The surface that this 63-residue minibinder covered on adenosylcobinamide kinase from Eubacteriales combined a nonpolar patch, formed by neighbouring helices, with a rim of more polar loops. All structures and binding outcomes described here were computed predictions, and none was measured in an experiment.

Target sequence: MLILVTGGSASGKSEYAEQCITMLHKGKNTLLYLATMQPYGEEGAARVEKHRKQRAQRHFDTLEWYQNLQEAPVPEHSDILLECMSNLAANEMFREEISPERIPVHIAECETRILDGVAHLLNACDNLVIVTNEVFSDTLSYDEFTLAYIQLLGHINAALAQMADEVVEVVYGIPVIHKQKAEIGEIKHETD

Starting binder sequence: GPPETFAEFLERYKAFAERFPEQAEAFRRLFGFDPDDEDDVPEEFNALPLVFFAMAKRLEANA

Computed backbone of the complex, before any changes:
């Protein structure tokens, strides 16, 4: 089962996504936290280790994997919480210096690598919950690299929303269900 | 290279904002961080310094 959880920073999306994968989790499977935040410097490494210890107390194994998701060494029979797509997209887009002339091709290449990586996870796991952000552009003018990032993340989120069994937006801690798999048809279920 | 800590990012962001105030405000609105709060590190921390560095390098080269 694939669930896409979106929301703004500090919306409560991480907590809701953890609840989702915990509810889907089968006791024999590996409960895996896939962390895409790459540590920078000693402070970053300490932060990653602190989060890893906190998740172990909640029975998560942790895999830190920042790009090339297609190559991630995920266990068979795992239930995966991926956090987050925003960091993965940035890690992929800016892994190398970008020539402005190549921006459209670079976006397409990054999108393909990321979505192939998600397909790899789906083939290896029983359940996948992906945390992402909506990137709201206003009418202000952005530079071409910021626009490229907005476009990449938007394309990925749209593709994931099409693939997902459920799509949930968390707003001030309140889940808003945009797409939901029917449990046993339409018999008496209100799932909002 | 890109900022390696949130405190370093905020320092470079504030310097960037003095030169490119409109672009700095657009970037801040996009990612939703508080430039005056060094202790509230966002969950999307990788995206902030990577996108910022690419933007700043481009705009500074063309200034």
């Amino acid at each position: 089962m694939l669930i896409l959880v979106t929301g703004g920073s500090a919306s409560g999306k991480s907590e809701y996504a953890e609840q989702c994968i915990t509810m889907l989790h089968k006791g024999k499977n590996t409960l895996l936290y896939l962390a895409t935040m790459q540590p920078y410097g000693e402070e970053g490494a300490a932060r990653v280790e602190k989060h890893r210890k906190q998740r172990a107390q909640r029975h998560f194994d942790t895999l830190e994997w920042y790009q090339n998701l297609q190559e991630a060494p995920v266990p068979e029979h795992s239930d995966i919480l991926l956090e987050c797509m925003s960091n993965l997209a940035a890690n992929e887009m800016f892994r190398e210096e970008i020539s402005p002339e190549r921006i459209p091709v670079h976006i397409a290449e990054c999108e393909t690598r990321i979505l192939d990586g998600v397909a790899h996870l789906l083939n290896a796991c029983d359940n996948l919950v992906i945390v992402t952000n909506e990137v709201f552009s206003d009418t202000l003018s952005y530079d071409e690299f910021t626009l490229a990032y907005i476009q990449l993340l938007g394309h990925i989120n749209a593709a994931l929303a099409q693939m997902a069994d459920e799509v949930v937006e968390v707003v001030y801690g309140i889940p808003v269900i945009h797409k939901q798999k029917a449990e046993i048809g339409e018999i008496k279920h209100e799932t909002d | 290279g890109p900022p390696e800590t949130f405190a370093e990012f905020l320092e470079r962001y504030k310097a960037f904002a003095e030169r490119f105030p409109e672009q700095a405000e657009a970037f801040r609105r996009l990612f939703g961080f508080d430039p005056d709060d060094e202790d509230d590190v966002p969950e999307e921390f990788n995206a902030l310094p990577l996108v910022f560095f690419a933007m700043a390098k481009r705009l500074e080269a063309n200034a």

At the start, the binder's third helix lay across target Phe94, Phe145 and Tyr149, its second helix met target Leu140 and Tyr142, and the loop between them reached toward target Ser9 and Lys13. Each mutant was made from the running best, initially this design, and compared with it.

Predicted engagement of the target by the F27Y, F31M, R58L mutant waned. Binder Phe31 had rested on target Tyr149, and binder Arg58 had formed a salt bridge with target Glu144, which leucine cannot make. The mutant could not be placed reliably on the target, so its new contacts were unknown, and the starting design was kept.

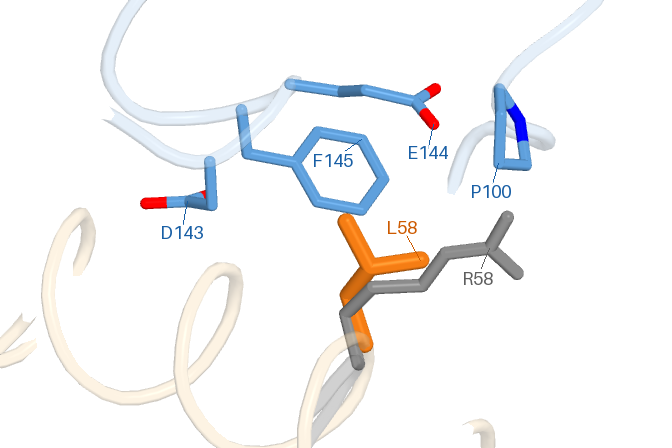
R58L beside target Glu144 and Phe145, with the old side chain gray, the new one orange and target residues blue. Dashes in these pictures mark polar contacts in a single prediction; some don't hold up in repeat predictions, and the text doesn't count them.

As a variant of the running best, the Q23E, N46D, P49R mutant was predicted to be a far stronger binder. Like the asparagine before it, binder Asp46 hydrogen-bonded to the backbone of target Gln38, but it also bonded to target Asn91 and touched target Tyr40. Binder Arg49 lay against that tyrosine and hydrogen-bonded to it, where proline had made no lasting contact. Binder Glu23 only grazed target Ser141. The added polar contacts plausibly helped, although no edit was tested alone. All three were carried forward.

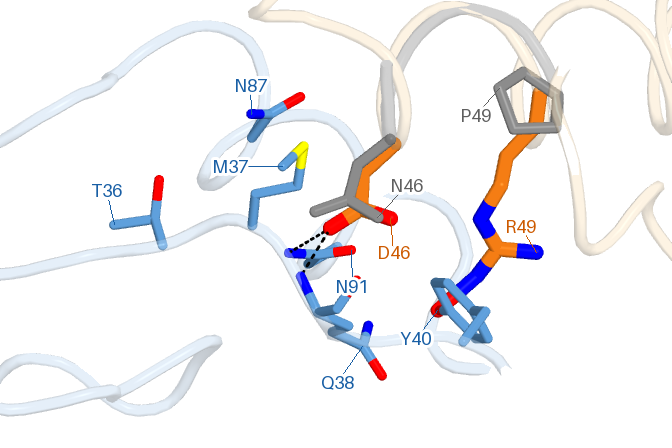
N46D and P49R with target Gln38, Tyr40, Asn87 and Asn91.

For the E4V, F45V, K57H mutant, modelled binding was weaker than that of the running best. Binder Val4 and Val45 settled against target Tyr40 and Met37, respectively, firming up marginal contacts. However, binder Lys57's salt bridge to target Glu97 disappeared with the shorter, mostly neutral histidine, a loss that may have outweighed those gains.

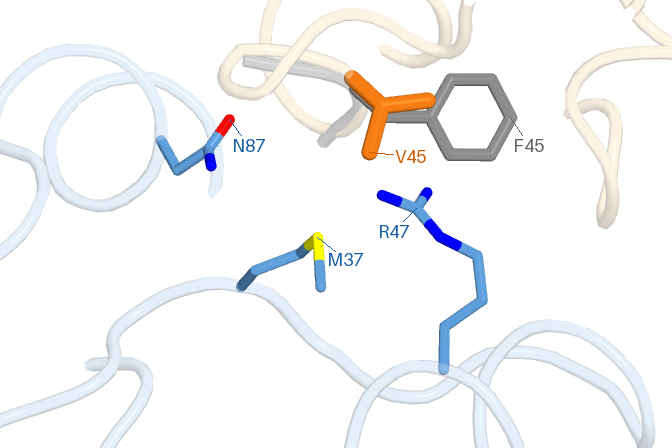
F45V with target Met37, Arg47 and Asn87.

With F31I, P42M and D46I present, the binder's predicted hold loosened greatly. No dependable bound arrangement emerged to explain why. Isoleucine could not have reproduced the side-chain hydrogen bonds of binder Asp46 or the aromatic contact of binder Phe31 with target Tyr149, and either loss might have contributed.

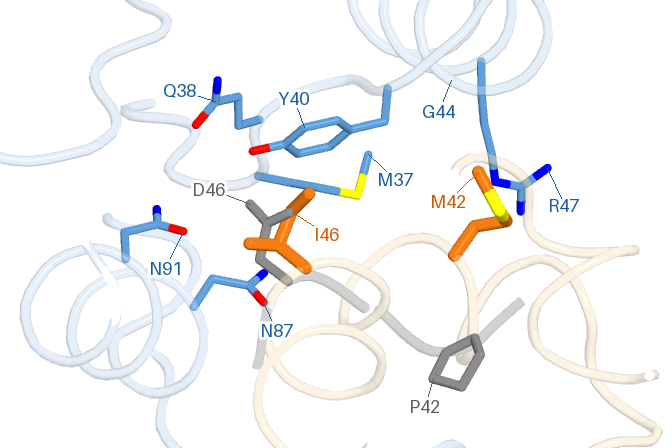
D46I and P42M with target Met37, Gln38, Arg47 and Asn91.

E4R, E38P and D46S on the binder brought computed binding down relative to the running best. Binder Ser46 kept the bond to the backbone of target Gln38 but gave up aspartate's other contacts, and binder Arg49 lost its hydrogen bond to target Tyr40. Binder positions 4 and 38 remained peripheral, though a new proline could have altered the loop's shape.

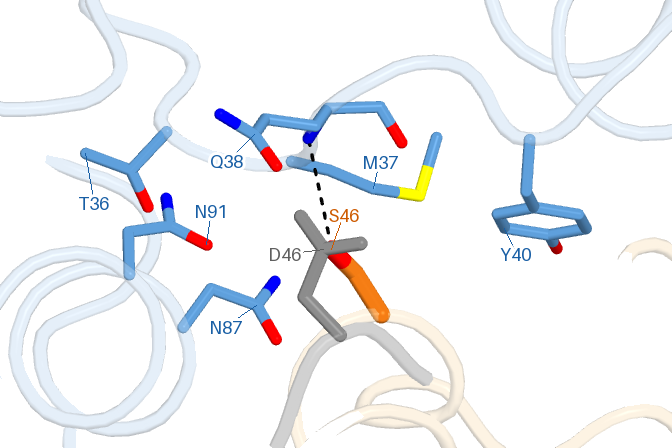
D46S with target Gln38, Tyr40, Asn87 and Asn91.

The E4S, D46T, R49E mutant was worth a look because it severely impaired predicted binding. Binder Thr46 still met target Gln38 and Asn87 but no longer Asn91, while binder Glu49 lost the arginine's grip on target Tyr40. Binder Ser4 stayed marginal. Weakening neighbouring attachments to the same target loop probably contributed.

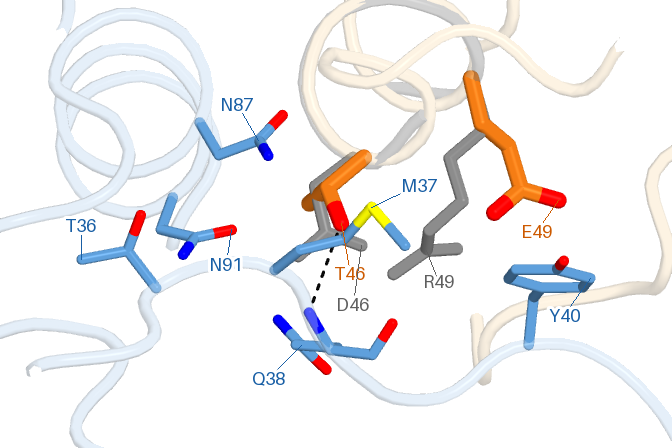
D46T and R49E with target Gln38, Tyr40, Asn87 and Asn91.

Modelled engagement of the target by the L30A, D46A, R58H mutant intensified. Binder Ala30 made only faint contacts where leucine had pressed on target Tyr142 and Ile150, and binder Ala46 touched target Met37 and Tyr40 without aspartate's hydrogen bonds. Binder His58 exchanged the salt bridge to target Glu144 for a hydrogen bond and added contact with target Pro100. Elsewhere, binder Glu43 no longer sat near the like charge of target Glu83, and binder Phe6 and Pro42 gained backbone hydrogen bonds. These shifts may have offset the losses, but no single edit could be credited. This mutant became the running best.

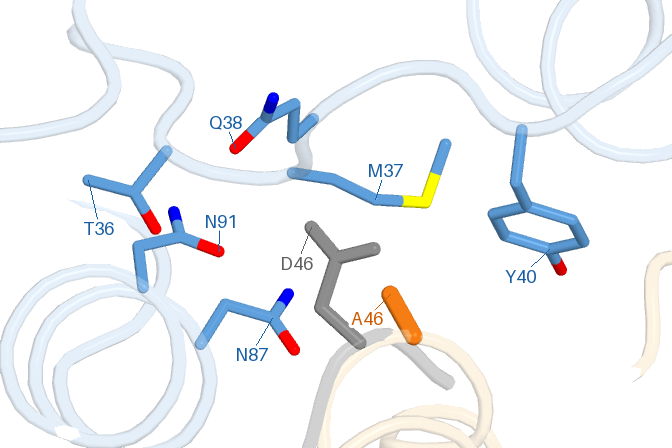
D46A with target Met37, Gln38, Tyr40 and Asn91.

As a variant of that design, the A30Q, H58Y, L59A mutant was predicted to be a much weaker binder. Binder Gln30 bonded to the backbone of target Phe136, binder Tyr58 preserved histidine's contacts, and binder Ala59 lost only a glancing touch. The cost may have arisen elsewhere, as binder Glu43 returned beside target Glu83 and the newly gained backbone bonds vanished.

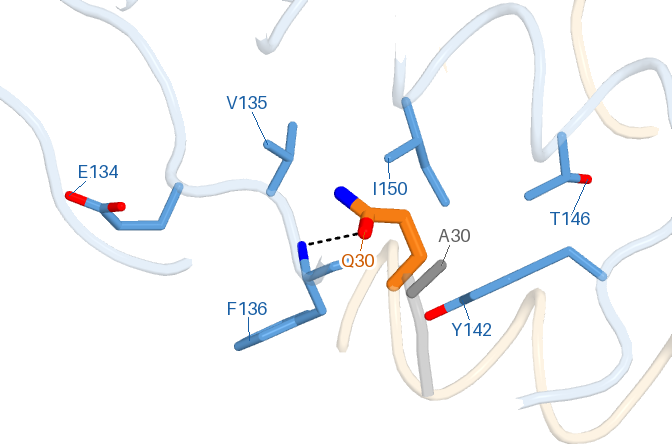
A30Q with target Val135, Phe136, Tyr142 and Ile150.

For the E23N, E43K, M55F mutant, computed binding was far weaker than that of the running best. Binder Asn23 gained a hydrogen bond to the backbone of target Ser141, and binder Phe55 reached target Tyr142. Binder Lys43, however, traded backbone bonds with target Ser9 and Arg47 for contacts with target Ser14 and Asn87. A positive charge may have been poorly suited to the neighbourhood of target Lys13 and Arg47.

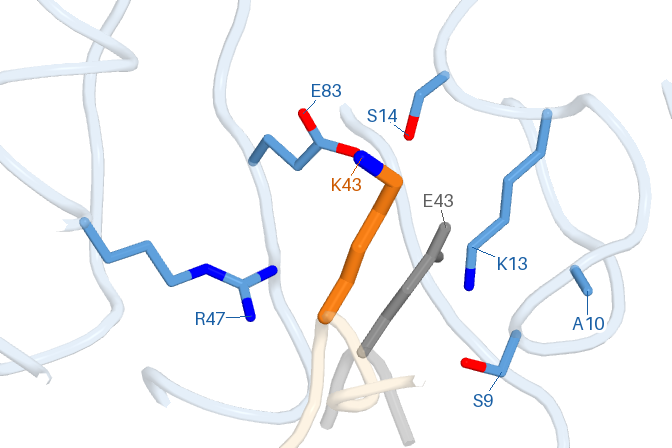
E43K with target Ser9, Lys13, Ser14, Arg47 and Glu83.

With E4N, E25D and P42F present, the binder's predicted hold stayed about the same. Binder Phe42 leaned on target Ser9 in place of proline's backbone bond to target Arg47, perhaps an even exchange. Binder positions 4 and 25 only skimmed the target before and after. The edits were not retained.

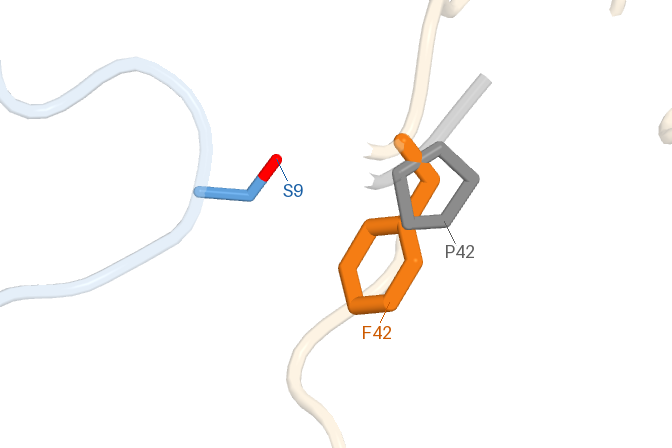
P42F with target Ser9.

A30L, A46D and F53H on the binder brought predicted binding up relative to the running best. The restored binder Leu30 nestled among target Val135, Tyr142 and Ile150, a suitably nonpolar setting, and binder Asp46 recovered its hydrogen bonds to target Gln38, Asn87 and Asn91. Near the binder's N-terminus, Pro2 and Pro3 also settled onto target Tyr40 and Gly41.

This mutant became the running best. Since two of its edits were reversions, it differed from the earlier Q23E, N46D, P49R design only by F53H and R58H, suggesting that this pair was jointly useful. Neither phenylalanine nor histidine at binder position 53 made a lasting target contact, so any effect there was presumably indirect.

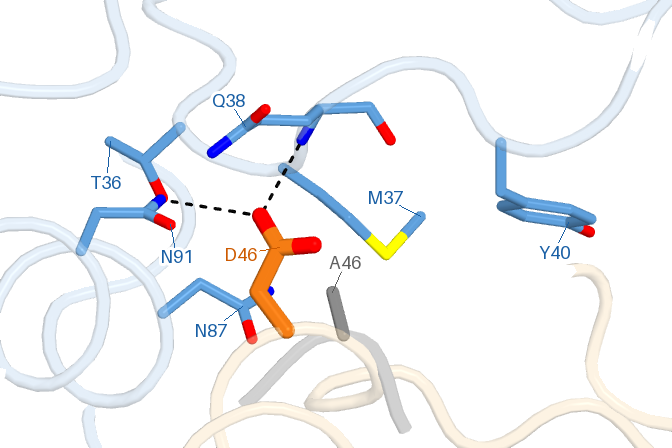
A46D with target Met37, Gln38, Asn87 and Asn91.

The R29L, E44Y, K57E mutant deserved attention because it sharply impaired modelled binding. Binder Glu57 replaced the salt-bridge partner of target Glu97 with a like charge and lost contact. Binder Leu29 only brushed target Leu140, where arginine had rested, and binder Tyr44 met target Ser9 instead of Ser86 and Asn133. The binder's N-terminal contacts also went, leaving several possible causes.

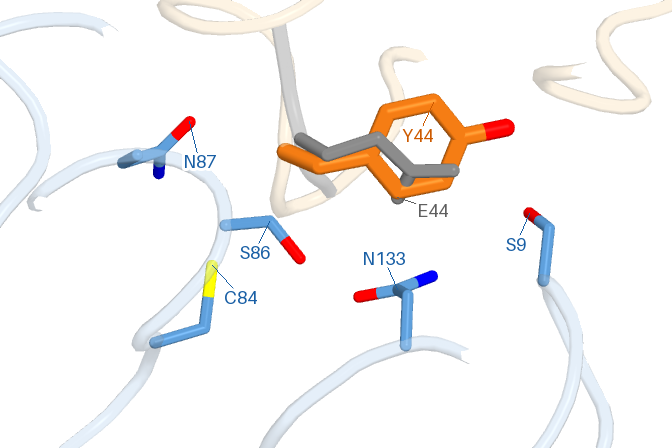
E44Y with target Ser9, Ser86 and Asn133.

Predicted engagement of the target by the A26Q, F45Y, A54G mutant persisted essentially unchanged. Binder Gln26 gave up target Leu140 but hydrogen-bonded to target Ser141, and binder Tyr45 kept the aromatic contact with target Tyr40. Binder Gly54 retained little of alanine's contact with target Phe94 and Phe145. Gains and losses may have cancelled, and the running best stood.

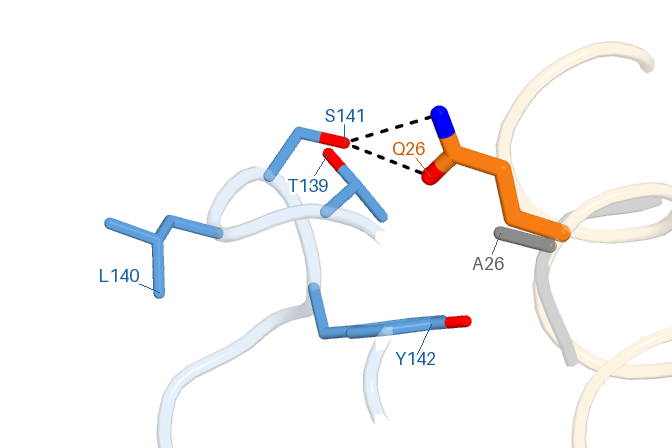
A26Q with target Leu140, Ser141 and Tyr142.

As a variant of the running best, the E4L, R29W, L50F mutant was computed to be a far weaker binder. Binder Trp29 lost arginine's contact with target Leu140, while binder Phe50 kept target Ala90 and Phe94 but lost Asn91. The rigid rings may have fitted less well than the side chains they replaced. Beside the edit at position 4, binder Pro2 and Pro3 also let go.

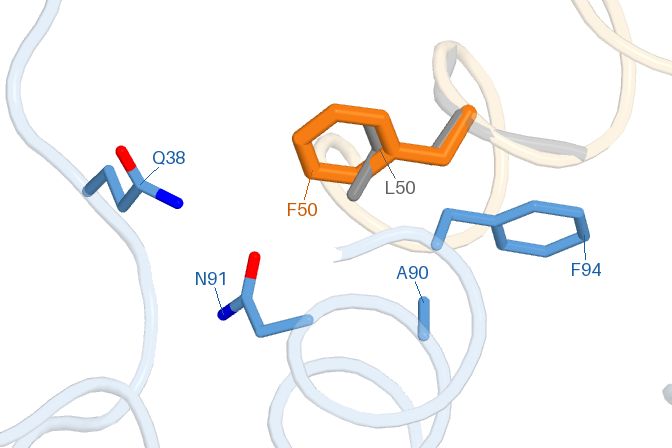
L50F with target Ala90, Asn91 and Phe94.

For the L30A, D46T, V51N mutant, predicted binding was far weaker than that of the running best, and its position on the target was uncertain. Binder Val51 had sat among target Phe94, Thr146 and Tyr149, where burying a polar amide would probably be costly. The accompanying edits also changed interface residues, so the blame could not be assigned to one.

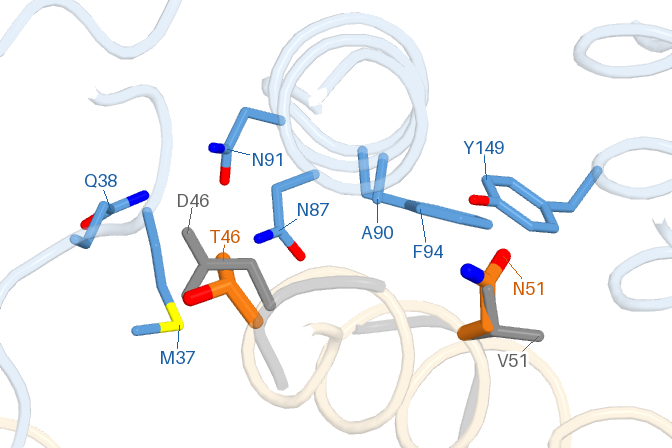
D46T and V51N, laid onto the earlier design's pose, with target Gln38, Asn91, Phe94 and Tyr149.

With T5S, F45G and L50A present, the binder's modelled hold loosened greatly. Binder Gly45 had no ring to lay against target Tyr40, and binder Ala50 reached target Phe94 but no longer Ala90 or Asn91. Binder Ser5 remained marginal, and the nearby prolines lost their contacts. Removing so much nonpolar surface, and putting flexible glycine in a helix, offered a likely explanation.

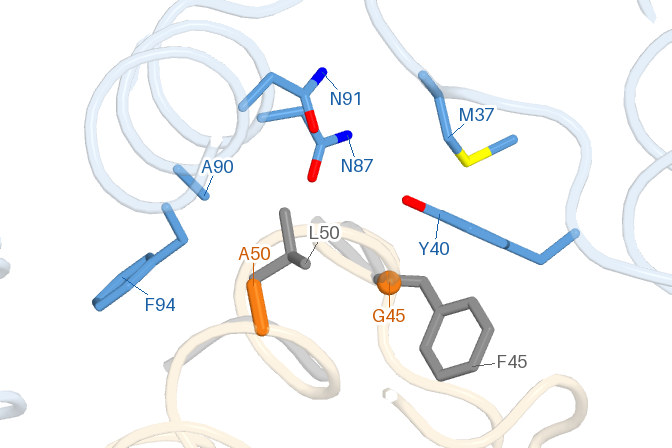
L50A and F45G with target Tyr40, Ala90, Asn91 and Phe94.

P3L, E43H and R49L on the binder brought predicted binding far below that of the running best. Binder Leu3 lost proline's contact with target Tyr40 and its backbone bond to target Gly41, while binder Leu49 shed only faint contacts. Binder His43 replaced the like-charge approach to target Glu83 with a hydrogen bond but forfeited a salt bridge to target Lys13. Any relief from repulsion was apparently too small to cover the losses.

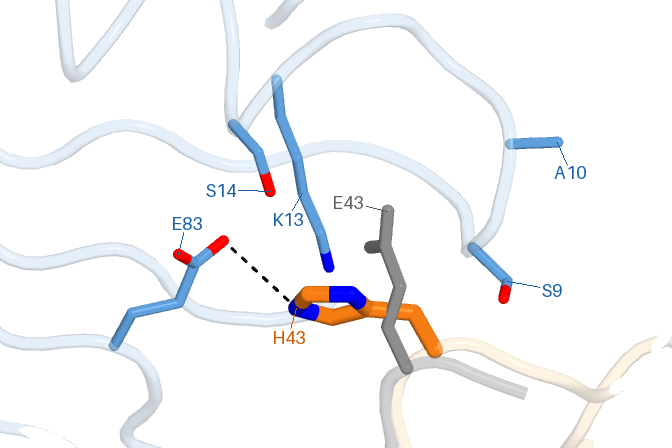
E43H with target Ser9, Lys13 and Glu83.

The A26G, F31L, E44L mutant merited a look because it greatly impaired computed binding. Binder Gly26 kept little of alanine's contact with the target loop around Tyr142, and binder Leu31 failed to reach target Tyr149 as phenylalanine had. Binder Leu44 retained target Asn133 but lost Ser86, and the binder's N-terminal contacts disappeared. New contacts, including a salt bridge from binder Arg29 to target Asp138, seemingly did not compensate.

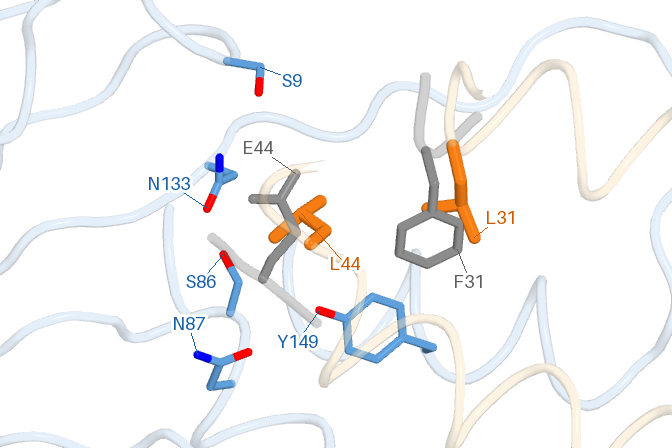
E44L and F31L with target Ser86, Asn133 and Tyr149.

The best design overall was the one produced by A30L, A46D and F53H. It differed from the start by Q23E, N46D, P49R, F53H and R58H, and it was predicted to bind far better, with a confidently modelled interface.

Final binder sequence: GPPETFAEFLERYKAFAERFPEEAEAFRRLFGFDPDDEDDVPEEFDALRLVFHAMAKHLEANA

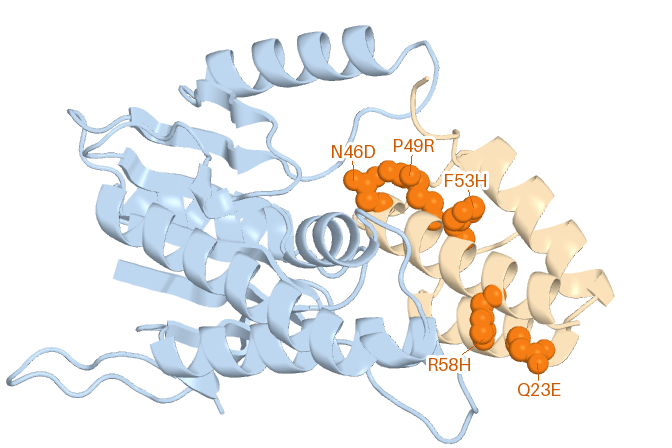
The whole final complex, with the target pale blue, the binder pale orange and side chains that differ from the start as orange spheres.

Because edits always came in groups, preferences at individual positions remained inferences. The predictions favored a closely fitted nonpolar centre, with binder Leu50 and Val51 against target Phe94, aromatic binder Phe31 against target Tyr149, and a ring at binder position 45 beside target Tyr40. Binder Leu30 filled the patch near target Ile150, and binder Asp46 supplied hydrogen bonds to target Gln38 and Asn91. Alanine at both positions also appeared in an improved mutant, whereas serine, threonine and isoleucine at 46 appeared only in mutants predicted to bind more weakly.

Around the rim, the predictions favored designs that paired binder Lys57 with target Glu97, binder Glu43 with target Lys13 and binder His58 with target Glu144, while keeping binder Pro3 on target Tyr40 and binder Arg29 on target Leu140. They disfavored combinations that removed or reversed the binder's charges at 29, 43, 44, 49 or 57, took the ring from 31, enlarged or shrank Leu50, or put a polar side chain at 51.